# Side-chain edits in a minibinder against Bacteroides ferritin

The starting design is a 69-residue minibinder that lays two helices against the C-terminal region of ferritin, an iron-storage protein, from Bacteroides sp.

Target sequence: MLQKKVEDILNVQVDKEGYSSHLYLSMATWAENQGLGGIAEWLYLQAEEERMHMLKLIRYITERDGQAKIITVKEPPAEFGSAGEIFEKVFEHERFISASINEIVQVCIEENDHTTHSWIQWFVTEQIEEEASVKSIIDRLKLAGDHLYMFDRDILGMRSGGGEAPAE

Starting design: SSEEERELMEYLLKVRAYYRRMIEEYKRELARAPPGSYHAQFLEARARILRRELAQVEEDIRELRREMQ

Residues numbered up to 69 here belong to the binder, and all higher numbers to the target. Helix 1 sets Y11, K14, V15, Y18 and Y19 against target D139, R140, L143, A144, M150 and D154. Helix 2 follows the target from I128 to D139 and also reaches M158. All structures and outcomes are model predictions, untested by experiment. Each variant is built on, and compared with, the working design, the best so far.

(1) Y11R/Q41E replaces a tyrosine that packs against target A144, M150 and D154 and hydrogen-bonds to D154, and a glutamine resting on I128. The variant ranks far lower and is dropped. No reliable binding arrangement emerges. Arginine may fill the partly nonpolar site poorly, and glutamate may be repelled by target E129 and E131, but the effects cannot be separated.

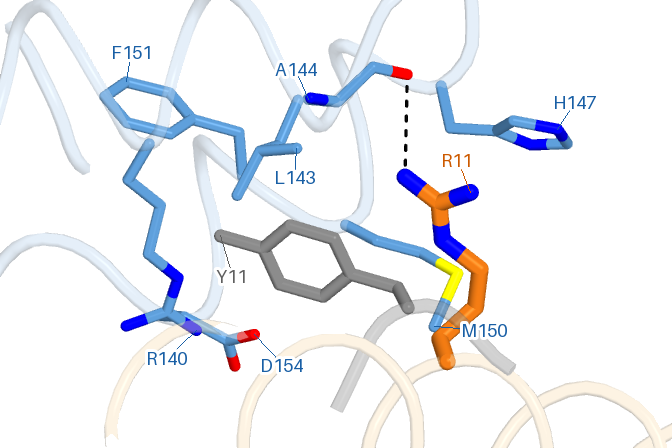
Y11R among target R140, L143, A144, H147, M150, F151 and D154, with the old side chain gray, the new one orange and target residues blue. These views use one predicted model apiece and draw its polar contacts as dashes; the text follows the consensus of the predictions, so the two can differ.

(2) K14Y alters a lysine that hydrogen-bonds to the backbone of target L143. The edit is predicted to be harmless but brings no gain, so K14 stays. The tyrosine packs against L143, perhaps making up for the lost bond.

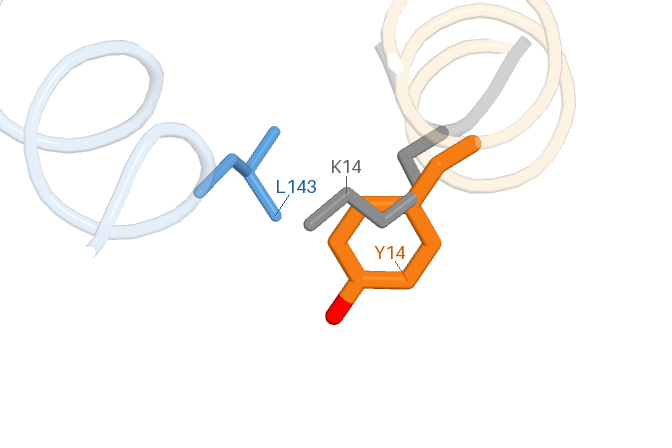
K14Y beside target L143.

(3) In Y38K/D60R, the original tyrosine lies on target I128 and hydrogen-bonds to E131, while the aspartate sits near the like-charged D154. This pair ranks lower and is discarded. R60 forms a salt bridge with D154, but K38 finds no lasting contact and Y11 loses its bond to D154. Those losses plausibly outweigh the better charge match.

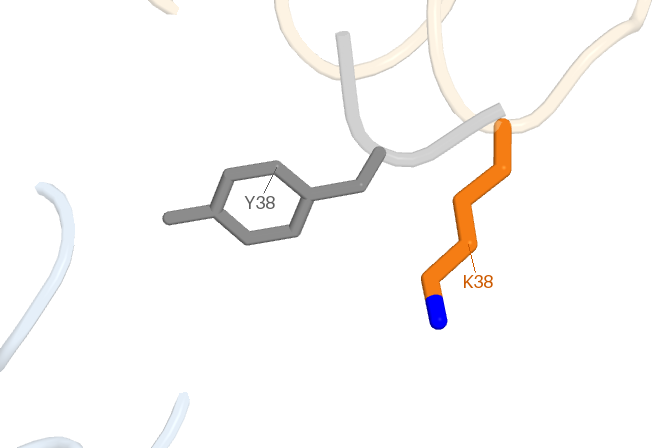
Y38K, with the old binder laid onto the new pose and no target residue close enough to draw.

(4) L12Y/Q41K changes a leucine that only grazes target D154 and the glutamine on I128. The result ranks higher and becomes the working design. Y12 hydrogen-bonds to R153 and D154, K41 keeps the I128 contact, and Y11 shifts its bond from D154 to R140. Tyrosine's reach and hydroxyl, or lysine's charge near an acidic stretch, could each account for the gain.

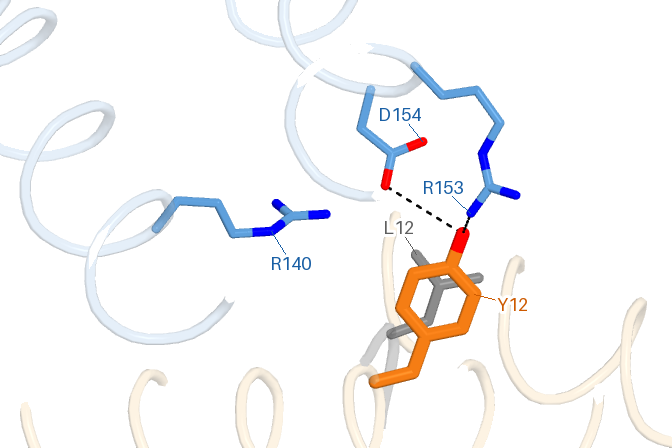
L12Y with target R140, R153 and D154.

(5) L8F/E53F replaces a leucine on target M150 and a glutamate that hydrogen-bonds to S136 and leans on M158. Together the edits are predicted to be helpful, and both are carried forward. F8 spreads across Y149, M150 and R153, F53 packs against M158, and R46 now bonds to S136. Aromatic rings likely suit these methionine-bearing patches, though neither edit is tested alone.

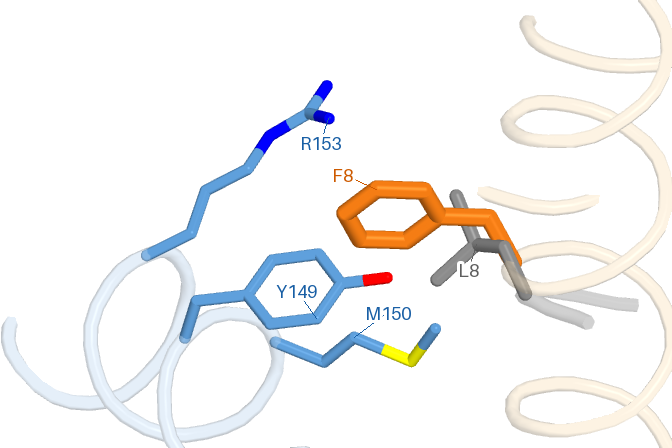
L8F against target Y149, M150 and R153.

(6) R48M/V57A removes an arginine salt-bridged to target E129 and shortens a valine at the margin of R140. The combination ranks far lower and is not kept. Neither new residue holds a contact with the target. The broken ion pair is a likely cost, and alanine may also weaken packing within the binder.

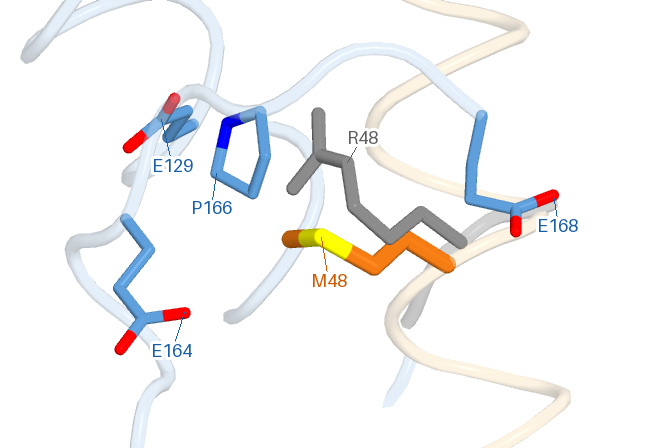
R48M with target E129, E164, P166 and E168.

(7) Before the K41E/L50F edits, the lysine rests on target I128 and the leucine only brushes S136. The variant ranks lower, leaving the working design unchanged. F50 reaches A132, but the binder shifts and both E41 and Y38 leave I128. The bulky ring may displace the helix, or glutamate may be unwelcome near the target's acids, as suspected in variant 1.

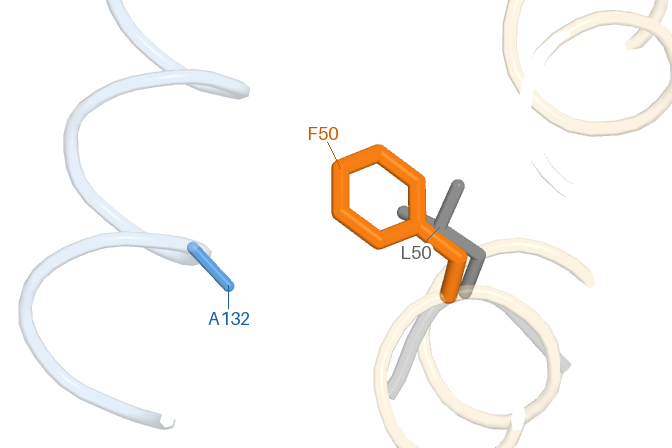
L50F near target A132, with the old binder laid onto the new pose.

(8) Q56F replaces a glutamine hydrogen-bonded to the backbone of target G157. The edit is predicted to be harmful and is dropped. The ring scarcely meets G157, and R52 also loses its bond there. Exposed backbone probably favors polar partners.

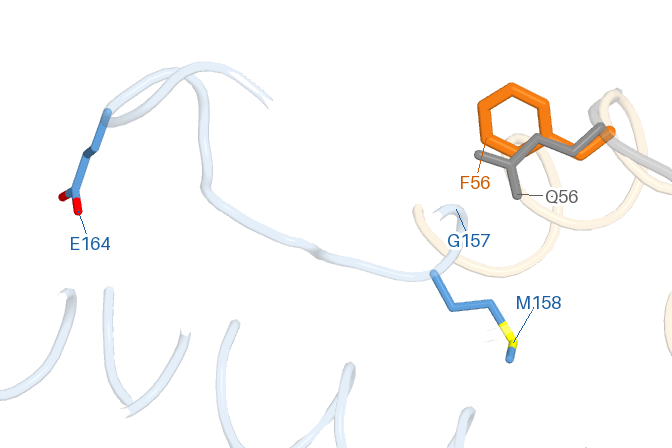
Q56F with target G157, M158 and E164.

(9) R46Y/R52Q changes two arginines. R46 lies along target A132, K135 and S136, hydrogen-bonds to S136 and forms a salt bridge with D139, while R52 bonds to the backbone of G157 and R159. The pair ranks lower, so both arginines remain. Y46 preserves the packing but offers D139 only a neutral hydrogen bond, and Q52 hardly reaches R159. Lost charge and lost reach may both matter.

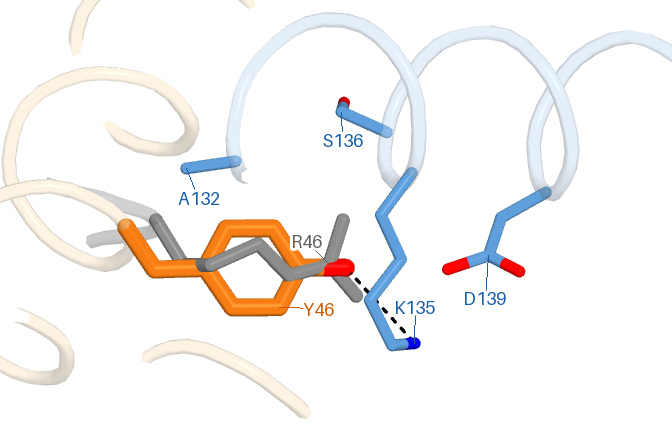
R46Y with target A132, K135, S136 and D139.

(10) F8Y/K14V edits the ring on target Y149, M150 and R153, and the lysine that bonds to and packs against L143. The ranking is essentially unchanged, and neither edit is adopted. Y8 retains M150 and R153, while V14 makes only slight contact with L143. Taken with variant 2, this suggests that the lysine's backbone bond is dispensable.

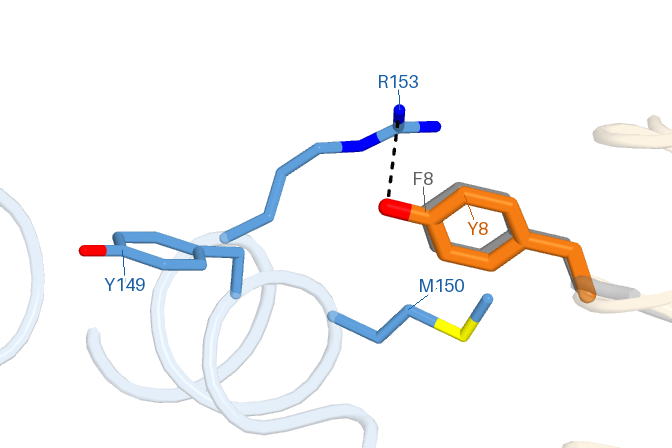
F8Y against target Y149, M150 and R153.

(11) V15E puts an acid in place of a valine that packs against target R140 and L143. It ranks lower and is set aside. E15 forms a salt bridge with R140, but the Y11 bond to R140 and the Y12 bond to D154 disappear. The ion pair apparently does not repay the disturbed packing and bonding.

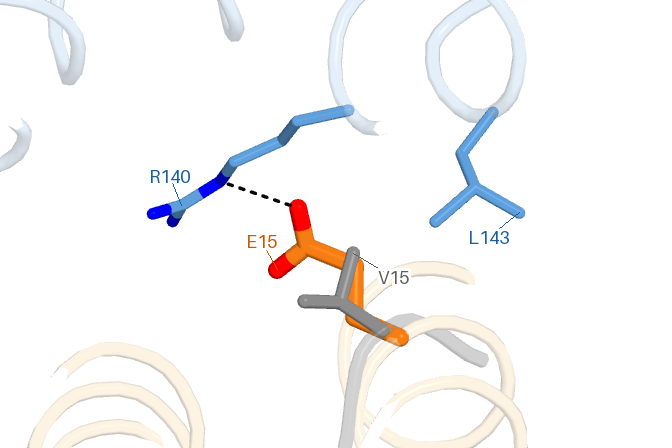
V15E beside target R140 and L143.

(12) Y38R/I49K replaces the tyrosine at target I128 and E131 and an isoleucine lying over A132 and S133. These edits are predicted to be strongly harmful together and are discarded. R38 turns to Q121, K49 pairs with E129, and the binder moves, pulling K14 off L143. The long, charged side chains may seek polar partners at the expense of close packing.

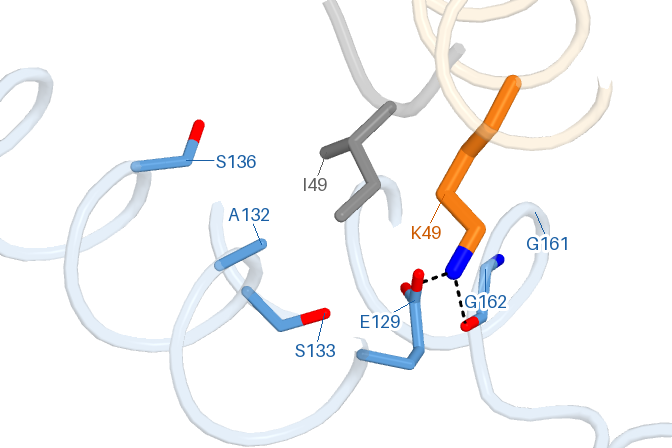
I49K with target E129, A132, S133, S136, G161 and G162.

(13) R48M, now on its own, edits the arginine paired with target E129. The variant ranks lower, and R48 is retained. Methionine makes no persistent contact, which supports a real role for the salt bridge. The drop is smaller than in variant 6, suggesting that V57A added a cost there.

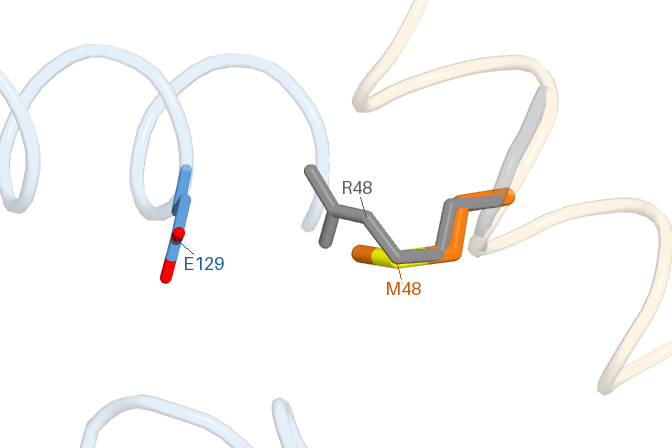
R48M near target E129.

(14) F42Y adds a hydroxyl to the ring lying on target E131 and A132. This variant ranks higher and takes over as the working design. Y42 keeps the same partners without a new hydrogen bond. F53 adds packing on S136, but it does so in several lower-ranked variants too, so the contacts do not explain the gain.

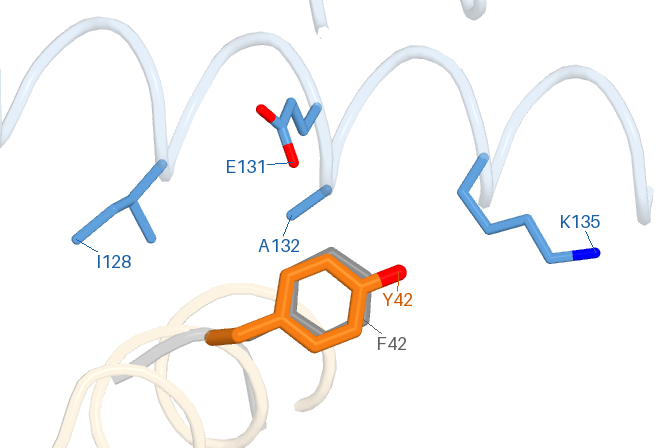
F42Y with target I128, E131, A132 and K135.

(15) V15A/Q56F trims the valine on target R140 and replaces a glutamine that has no stable target contact in the current working design. The pair is predicted to be harmful and is not adopted. A15 only skims R140 and L143, F56 rests on G157, and Y12 loses D154. Alanine may be too small, although Q56F alone already ranked lower in variant 8.

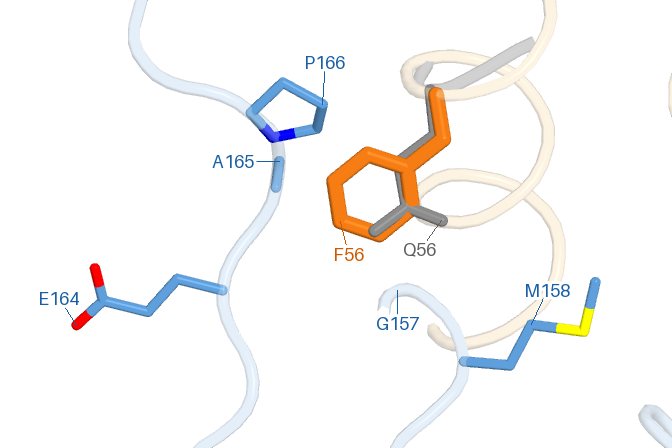
Q56F with target G157, M158, E164, A165 and P166.

(16) Y38H/R46V alters the tyrosine at target I128 and E131 and the arginine spanning A132, K135, S136 and D139. The variant ranks far lower, and the working design stands. H38 has no lasting partner, V46 touches only A132, and K41 leaves I128. Both replacements are probably too short to maintain the original contacts.

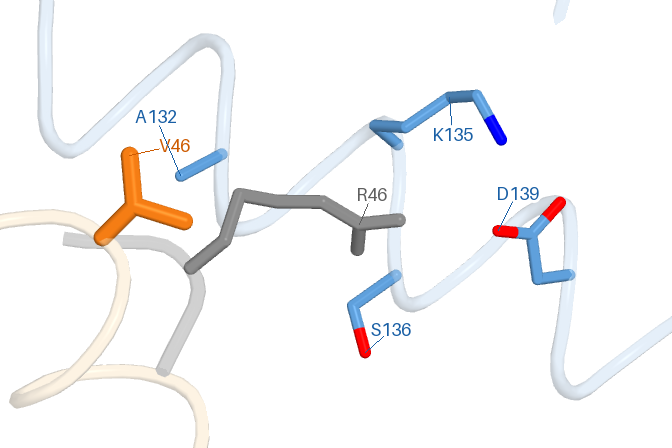
R46V with target A132, K135, S136 and D139.

(17) Y19D replaces a tyrosine hydrogen-bonded to target R140. The edit ranks lower and is dropped. D19 forms a salt bridge with R140, but as with V15E, Y11 loses its bond to R140 and Y12 its bond to D154. An added acid may draw R140 away from an arrangement that serves the binder better.

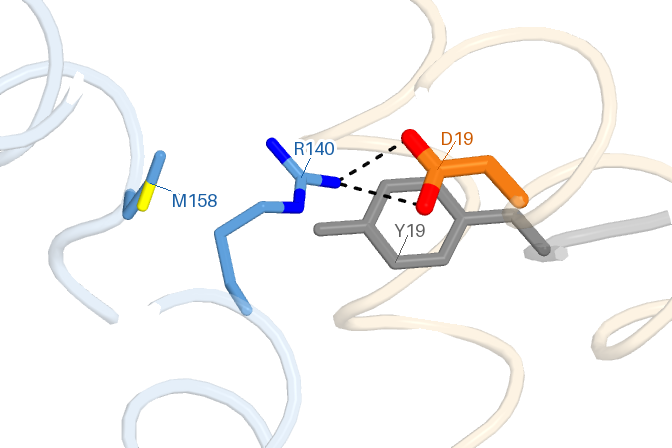
Y19D with target R140 and M158.

The best design overall is variant 14, which carries L8F/L12Y/Q41K/F42Y/E53F. It ranks far higher than the starting design, and its interface is predicted with confidence.

Final design: SSEEEREFMEYYLKVRAYYRRMIEEYKRELARAPPGSYHAKYLEARARILRRFLAQVEEDIRELRREMQ

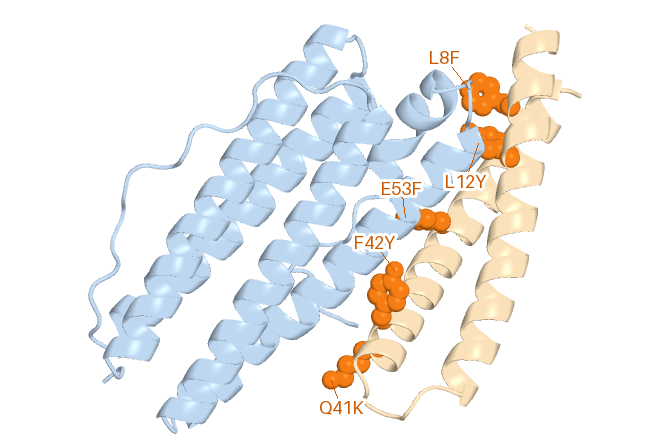
The final complex, with the target pale blue, the binder pale orange and side chains that differ from the start as orange spheres.

Against this target, the predictions favor aromatic side chains along helix 1. Position 8 takes phenylalanine, or apparently tyrosine, over target M150 and R153. Y11 covers A144 and M150, Y11 and Y19 hydrogen-bond to R140, and Y12 bonds to D154. Y18, never varied, contacts D139 and L143. Position 15 is best left as a compact nonpolar valine, whereas position 14 is tolerant.

On helix 2, the predictions favor Y38, Y42, I49 and F53 for packing from target I128 to S136 and onto M158, with K41 beside I128. Arginines at 46 and 48 pair with D139 and E129, and R52 reaches the backbone of R159. Several of these preferences rest on paired edits and are less certain individually.

The predictions argue against acids at 15, 19 and probably 41, phenylalanine at 56, and giving up the arginines at 46 and 48 or the tyrosines at 11 and 38. Every variant that gives an edited residue a new salt bridge ranks lower, so charge pairing is not expected to strengthen binding here when it costs existing packing and hydrogen bonds.